Mutating an antibody Fv against a cyclic nucleotide-binding domain

The surface this antibody Fv covers takes in the target's N-terminus and first short helix, several neighboring strands, and a helical stretch near the C-terminus, mixing hydrophobic side chains with charged ones. The target is a cyclic nucleotide-binding domain-containing protein from Hyphomicrobiales. All structures and binding outcomes here are computed predictions rather than measurements.

Target sequence: MTIEKCINEYDASEMIFEEGSTGRELFVVLDGKVDIVKNSGADRTVIVTLGKGEFFGEMAVIDGSARSASAVAAIAGTRVMRINHARFVYLVSQQPAFALMIMDALSKRLRASNAVNFRTAAP

Starting Fv: VH: EVQLVQSGAEVKKPGASVKVSCKASGYSISSSTIHWVRQAPGQGLEWIGYIGAVINAITYRRKFQGRVTMTADTSTSTVYMELSSLRSEDTAVYYCARAITNSSTGEMFVYWGQGTLVTVSS VL: DVQVTQSPSSLSASVGDRVTITCRSSQSVDDDDDDDEISWYLHKPGKAPQLLIYEESKRASGVPDRFSGSGSGTDFTLTISSLQPEDFATYYCQQDNFKSSTFGQGTKVEIK

A model of the two together, with the target as the first chain:
């Protein structure tokens, strides 16, 4: 079944996508953990660790921008679902619960940023 | 081992509803999607739809739109398919299924429930 | 919805015969392209369907090499190179993508 081919499993420290790369996929963590990582010179900073039910890469799928950080599997056996732009548009248009899940997460991220003058936006 | 275990056979009258369960063991339903497929006597396989619990996505084949409802209970790793306004043509064996792809080899495995016979008779 | 048509609807063959079943889709893969896939299933009464071929031509685990799949575009073929007694069954092709899935109407293979 084609929908299951959009599910990838990663080893620990395996790159899902690299900062600065192009791509228009959103990812949802199905199991395990994903680190969102920003490189600053030689230093590497984990901005946030995402778990089951959390998504990342939404900015690129929504606005077409390059990846603003790297996404790396934090533990072995991490499984993510890849949702390309066409599938994202289809889900948003046909599945209110999916759209509300995205909106709720973005609202929480915005609220957290406003409360502490802190930028916690997903890459 | 991954297994899908479905609820037992049901007999219903026209106009009633039926709710078939599909319990996953050996994994959580959060890690994949569940499809429903049926086969009426003397007929071929017919896809009904799928539910992806984590992505909150549900898709039904057009002919079932408005009569079918799929839900998931991730705490019990169980998916439900409810079919309402039953007709004699809905008499069938109902299967749940999931596919798993090994991302390293690309090899696909499809797991099926044992099937649930739903009989609609007056 | 995609329509999928199998041919023939049924056939009779002897053990050792080569059997060919065709599958035609009403739509080719669209250019917005999540992968459409063709799969082939074997189904016997009282049992769940069994995957034989996925991604048009890849044999599923444990499937004998007498089964092969081929084709592209809208036209696909399942071939059984030397029919065995256990191959008496109904065969289905399936076209799926992220929006929907469609089975062909089936081909019943009877051993003479």
């Amino acid at each position: 079944m084609t929908i299951e081919k959009c599910i990838n499993e990663y080893d620990a420290s395996e790159m899902i996508f690299e900062e600065g790369s192009t791509g228009r996929e959103l990812f949802v963590v199905l199991d395990g953990k994903v680190d969102i990582v920003k490189n600053s010179g030689a230093d590497r900073t984990v901005i946030v660790t995402l778990g089951k039910g959390e998504f990342f890469g939404e900015m690129a799928v929504i606005d077409g921008s390059a990846r603003s950080a790297s996404a790396v599997a934090a533990i072995a056996g991490t499984r993510v679902m890849r949702i390309n732009h066409a599938r994202f548009v289809y889900l948003v248009s046909q599945q209110p619960a999916f759209a509300l899940m995205i909106m709720d997460a973005l609202s929480k991220r915005l609220r957290a940023s406003n409360a502490v003058n802190f930028r916690t936006a997903a890459p | 081992e991954v297994q899908l275990v479905q609820s037992g056979a049901e007999v219903k009258k026209p106009g009633a509803s039926v709710k078939v369960s599909c319990k996953a063991s050996g994994y959580s339903i959060s890690s994949s999607t569940i499809h429903w497929v049926r086969q009426a006597p003397g007929q071929g396989l017919e896809w009904i739809g799928y539910i992806g619990a984590v992505i909150n996505a549900i898709t039904y084949r057009r002919k079932f739109q408005g009569r079918v409802t799929m839900t998931a209970d991730t705490s019990t790793s169980t998916v439900y398919m409810e079919l309402s306004s039953l007709r004699s043509e809905d008499t069938a064996v109902y299967y749940c299924a999931r596919a798993i792809t090994n991302s390293s080899t690309g090899e696909m495995f499809v797991y099926w429930g044992q099937g649930t016979l739903v009989t609609v008779s007056s | 919805d995609v329509q999928v048509t199998q041919s023939p609807s049924s056939l009779s063959a002897s053990v050792g015969d080569r059997v060919t079943i065709t599958c035609r889709s009403s739509q080719s893969v669209d250019d917005d392209d999540d992968d459409d896939e063709i799969s082939w299933y074997l189904h016997k009464p009282g049992k769940a369907p069994q995957l034989l071929i996925y991604e048009e031509s890849k044999r599923a685990s444990g499937v004998p090499d007498r089964f092969s799949g081929s084709g592209s575009g809208t036209d696909f073929t399942l071939t059984i190179s030397s029919l065995q007694p256990e191959d008496f069954a109904t065969y289905y092709c399936q076209q799926d993508n992220f929006k929907s899935s469609t089975f062909g109407q089936g081909t019943k293979v009877e051993i003479k």

Binder residues are marked VH or VL and numbered sequentially along each chain. Each mutant is compared with its parent, the best design so far.

1. Is the VH Asn56Trp mutant going to bind the target worse? No, it is predicted to bind about equally. The asparagine in CDR-H2 rests against target Ala97, whereas tryptophan spreads across target Val28, Met81, Ile83, Leu91, Gln95 and Phe98, its backbone hydrogen-bonding to that glutamine. However, VH Ile55 loses target Val28 and Met81, and VH Val54 loses target Leu30. The large ring seems to gain its contacts at its neighbors' expense. The starting design remains the parent.

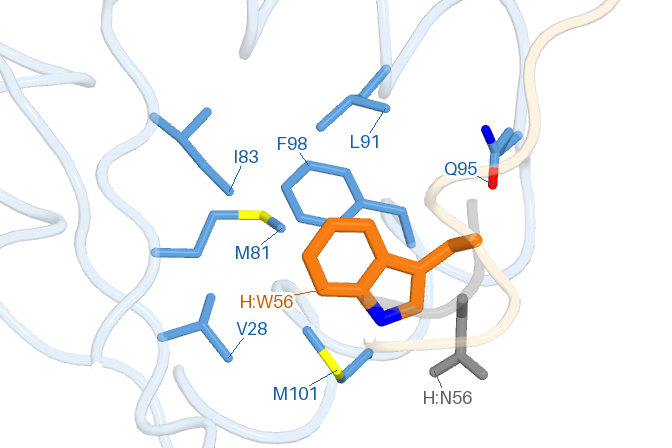
VH Asn56Trp, with the old side chain in gray, the new one in orange, and target residues including Val28, Met81, Leu91 and Phe98 in blue. Throughout, dashed lines are the polar contacts of just the one model drawn; a bond that most other predictions lack is treated as absent in the text.

2. In which direction, if any, does binding move with VH Asn56Phe, VH Ser103His and VL Asp96Thr? Downward: predicted binding deteriorates. In the parent, VH Asn56 touches target Ala97, VH Ser103 meets target Asn8 and the Glu9 backbone, and VL Asp96 lies against target Met1 and Thr2, hydrogen-bonding to the latter. The mutant cannot be placed reliably on the target, so its contacts offer no explanation. None of these mutations is kept.

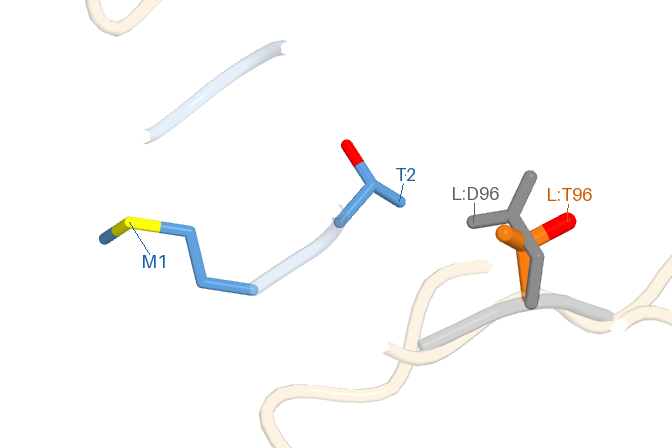
VL Asp96Thr beside target Met1 and Thr2.

3. Does binding survive VH Thr33Ser, VH Ala99Leu and VL Asp96Glu intact? No, it is predicted to weaken. In the parent, VH Thr33 touches target Ile3 and hydrogen-bonds to target Glu4, VH Ala99 sits against that same glutamate, and VL Asp96 holds target Thr2. Resizing three side chains around the target's N-terminus may spoil the fit, but there is no dependable model of this complex to show it. The parent stays.

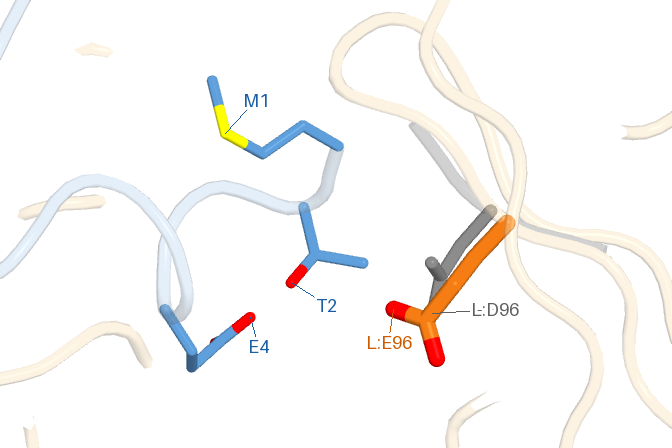
VL Asp96Glu with target Met1, Thr2 and Glu4.

4. Would you expect VH Thr101Tyr and VH Ser104Lys to loosen the binder's hold? No, they tighten the predicted hold greatly. In CDR-H3, the threonine only grazes target Glu4 and Lys5, while the longer tyrosine lies against both. The serine has no steady partner, while lysine reaches target Asp11 and Glu14 and forms salt bridges with them. Better packing and complementary charge plausibly outweigh a few contacts lost elsewhere, though the two contributions cannot be separated. This mutant becomes the parent.

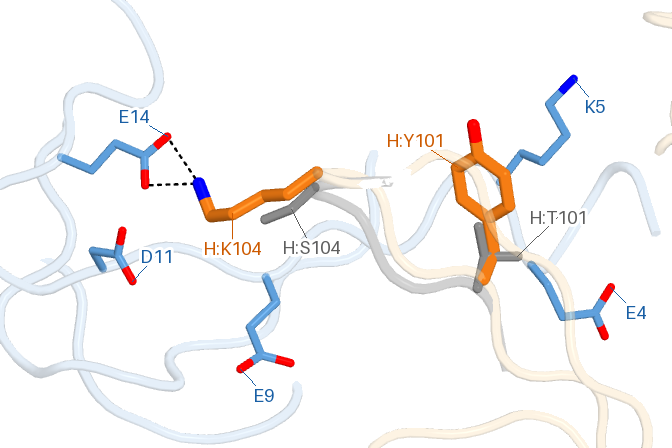
VH Thr101Tyr and VH Ser104Lys with target Glu4, Lys5, Glu9, Asp11 and Glu14.

5. Is a mutant with VH Ser103Gln and VL Glu55Trp going to bind worse? No, about equally, by prediction. Glutamine keeps the serine's contact with target Asn8 and adds packing and a hydrogen bond at target Glu9. Tryptophan still touches target Lys5 but cannot make the glutamate's salt bridge, and VH Tyr101 slips off target Glu4. Gains and losses may cancel, and the parent is unchanged.

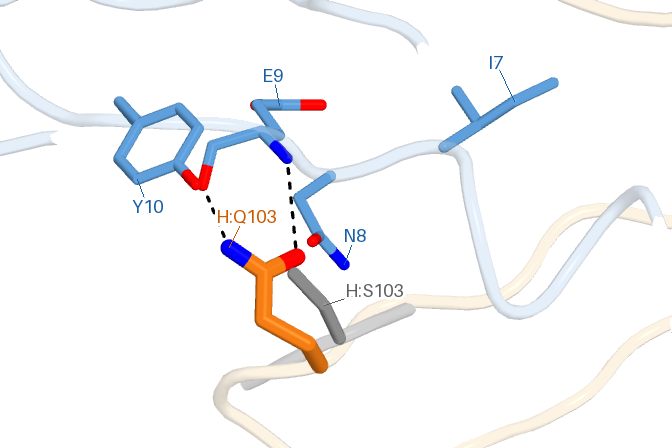
VH Ser103Gln alongside target Ile7, Asn8, Glu9 and Tyr10.

6. Which way, if at all, do VH Tyr101Gln and VL Asn97Tyr shift binding? Downward: computed binding deteriorates. Glutamine merely brushes target Glu4 and Lys5, where the ring had been seated, and VL position 97 hardly reaches the target with either side chain. Hydrogen bonds from VH Tyr50 to target Arg87 and from VL Asp35 to target Asn84 also disappear. Losing the ring is a likely cause, though it is not tested alone. Both mutations are dropped.

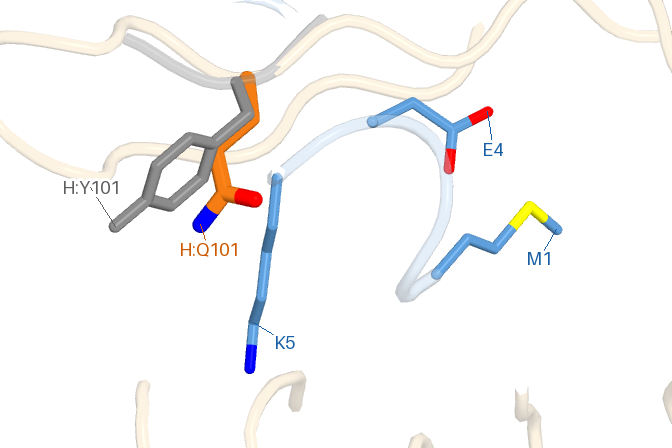
VH Tyr101Gln with target Met1, Glu4 and Lys5.

7. Does binding come through VH Ile55Ala, VH Met108Tyr and VL Asn97Gly intact? No, it weakens sharply in the prediction. VH Ile55 nestles against hydrophobic target Val28, Phe98 and Met101, which alanine is too short to reach. The tyrosine exchanges methionine's contacts with target Met1 and Lys5 for target Glu4, while glycine, like the asparagine before it, stays marginal. Uncovering the hydrophobic patch probably costs much, although the other mutations may contribute. The parent stands.

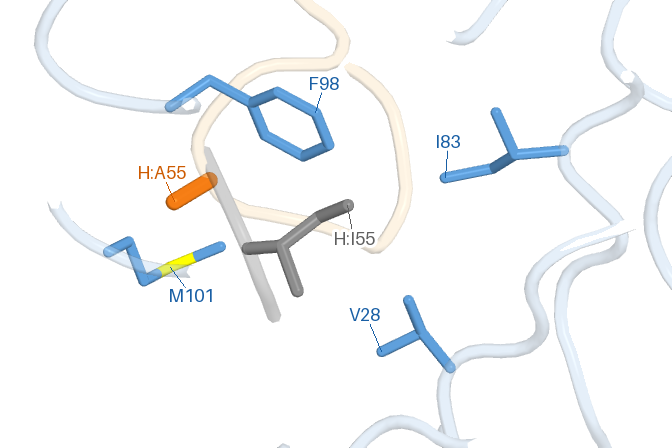
VH Ile55Ala with target Val28, Ile83, Phe98 and Met101.

8. Would you expect VH Val54Lys and VL Gln94Phe to loosen the hold? Yes, the modelled hold loosens greatly. Lysine retains valine's contact with target Leu30 but also lies against target Lys52, bringing like charges together. Phenylalanine presses on target Met1, which glutamine scarcely reached. Hydrogen bonds are lost between VH Ser30 and target Lys52, VH Tyr50 and target Arg87, and VL Asp96 and target Thr2. Repulsion, crowding at the N-terminus, or both could be responsible. Neither mutation is kept.

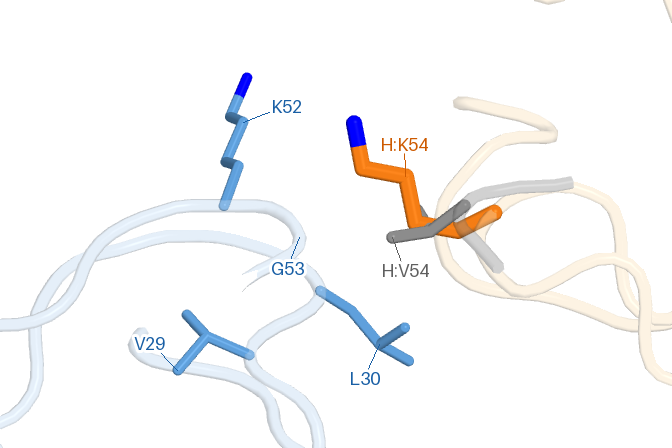
VH Val54Lys with target Val29, Leu30, Lys52 and Gly53.

9. Is the mutant carrying VH Ser30Trp, VH Val54Tyr and VL Asp96Ile going to bind worse? No, it is predicted to bind better. In CDR-H1, serine's hydrogen bond to target Lys52 gives way to a tryptophan that covers target Leu30, Lys52 and Gly53 and hydrogen-bonds to the leucine's backbone. Tyrosine gives up valine's contact with target Leu30, and isoleucine trades aspartate's N-terminal hydrogen bonds for packing on target Thr2. The broad tryptophan contact is the most visible gain, but it is not isolated. Evidently the aspartate, also replaced in mutants 2 and 3, is dispensable in this setting. All three mutations pass into the new parent.

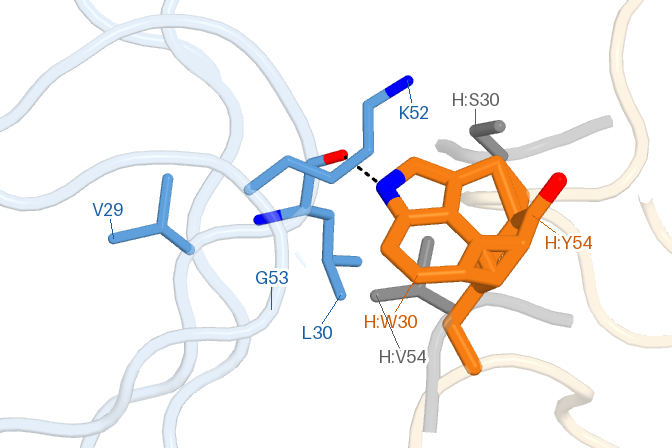
VH Ser30Trp and VH Val54Tyr with target Val29, Leu30, Lys52 and Gly53.

10. In which direction, if any, do VH Thr33Val and VH Ile55Lys take binding? Downward: predicted binding declines. Valine keeps threonine's contact with target Ile3 but loses target Glu4. Lysine finds no steady partner where isoleucine met target Val28, Met81 and Phe98, a patch that offers nothing to offset a charge. Together with mutant 7, this suggests that VH position 55 needs a sizable hydrophobic side chain. The parent is retained.

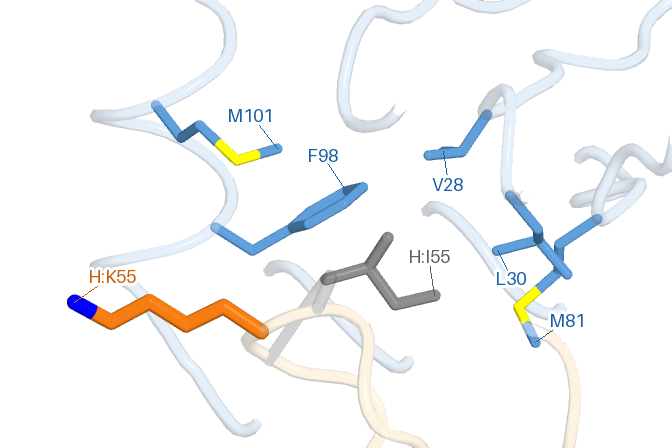
VH Ile55Lys with target Val28, Leu30, Met81, Phe98 and Met101.

11. Does binding survive VH His35Lys, VH Ser103Arg and VL Asn97Leu intact? No, it is computed to weaken severely. Arginine preserves serine's contacts and adds target Tyr10 and a salt bridge to target Glu14. But lysine loses histidine's hydrogen bond to target Glu4, VH Tyr101 also leaves that glutamate, and leucine lacks even asparagine's faint contacts. Disruption around target Glu4 may dominate, or arginine may compete with VH Lys104 for target Glu14. The mutant is set aside.

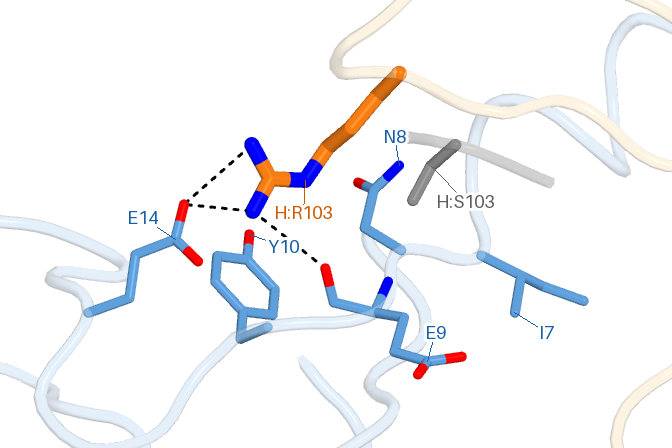
VH Ser103Arg with target Asn8, Glu9, Tyr10 and Glu14.

12. Would you expect VH Ile58Asn, VH Ser103Gln and VL Lys99Met to loosen the hold? Yes, it is predicted to loosen. Asparagine replaces isoleucine's packing on target Gln95 with a backbone hydrogen bond. Glutamine adds packing on target Glu9, and methionine lies against target Tyr90 as lysine did. The contacts do not clearly explain the decline, though the glutamine's presence in the neutral mutant 5 points tentatively to the other two mutations. The parent stays.

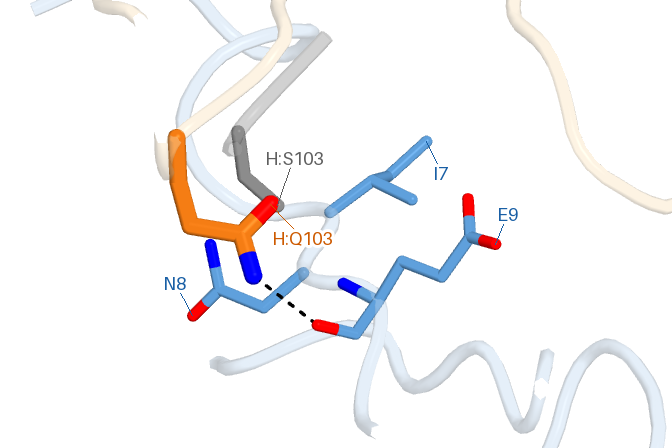
VH Ser103Gln beside target Ile7, Asn8 and Glu9.

13. Is the VH Trp30Tyr mutant going to bind worse? No, its predicted binding is about equal. Tyrosine still covers target Leu30 and Lys52, while giving up target Gly53 and the hydrogen bond to the leucine's backbone. This single mutation suggests that an aromatic face matters more here than that bond. The parent keeps its tryptophan.

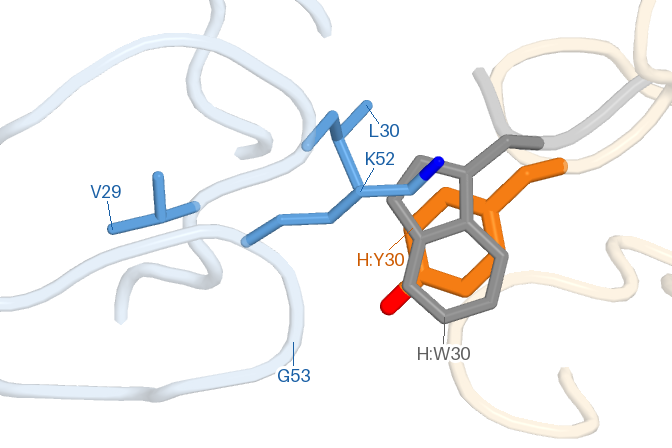
VH Trp30Tyr with target Val29, Leu30, Lys52 and Gly53.

14. Which way, if at all, does VH Gly52Leu move binding? Upward: predicted binding improves. Glycine in CDR-H2 makes no lasting target contact, whereas leucine reaches target Ile3 and Met81, apparently filling a hydrophobic gap. Nearby, VH Ser31 gains a hydrogen bond to target Asp31 and VH Tyr54 settles against target Lys52, bonding to its backbone, while VH Trp30 loses its hydrogen bond. The gain belongs to this one mutation, though some may come through its neighbors. It is carried forward.

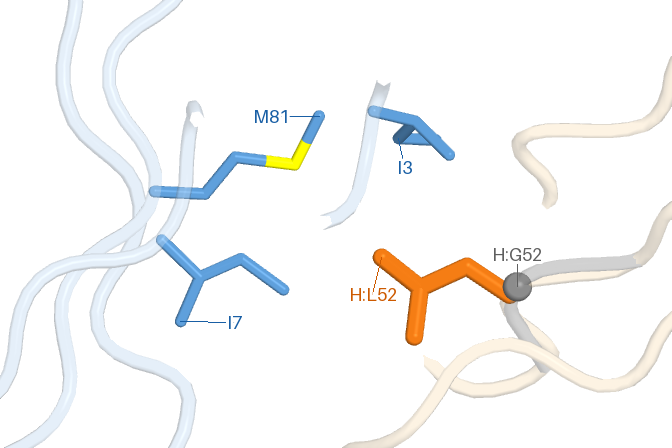
VH Gly52Leu with target Ile3, Ile7 and Met81.

Mutant 14 is the best design overall, with a confidently modelled interface and far better predicted binding than the start. It carries VH Ser30Trp, Gly52Leu, Val54Tyr, Thr101Tyr and Ser104Lys, together with VL Asp96Ile.

Final Fv: VH: EVQLVQSGAEVKKPGASVKVSCKASGYSIWSSTIHWVRQAPGQGLEWIGYILAYINAITYRRKFQGRVTMTADTSTSTVYMELSSLRSEDTAVYYCARAIYNSKTGEMFVYWGQGTLVTVSS VL: DVQVTQSPSSLSASVGDRVTITCRSSQSVDDDDDDDEISWYLHKPGKAPQLLIYEESKRASGVPDRFSGSGSGTDFTLTISSLQPEDFATYYCQQINFKSSTFGQGTKVEIK

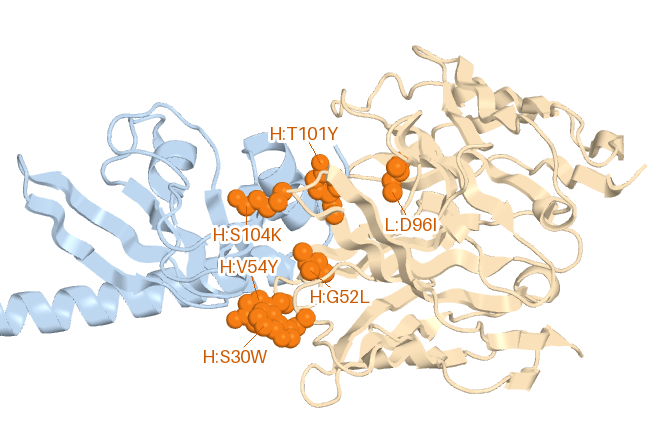
The whole final complex, with the target in pale blue, the binder in pale orange and the side chains that differ from the start as orange spheres.

On this target, the predictions favor a hydrophobic center: leucine at VH 52 against target Ile3 and Met81, and isoleucine at VH 55 against target Val28, Met81, Phe98 and Met101. VL Phe98, never varied, adds broad packing that includes target Ile3, Tyr90 and Leu91. Around this center they favor an aromatic at VH 30 over target Leu30 and Lys52 and, tested as a pair, tyrosine at VH 101 on target Glu4 and Lys5 with lysine at VH 104 facing target Asp11 and Glu14. They also lean toward keeping VH Thr33 and His35 at target Glu4, and VH Ile58 at target Gln95.

On the evidence of combined mutations, the predictions disfavor a tiny or charged residue at VH 55, a positive charge at VH 54 beside target Lys52, and disturbance around target Glu4. Larger side chains at VH 56 or VH 103 can add contacts, but no mutant carrying one improves predicted binding.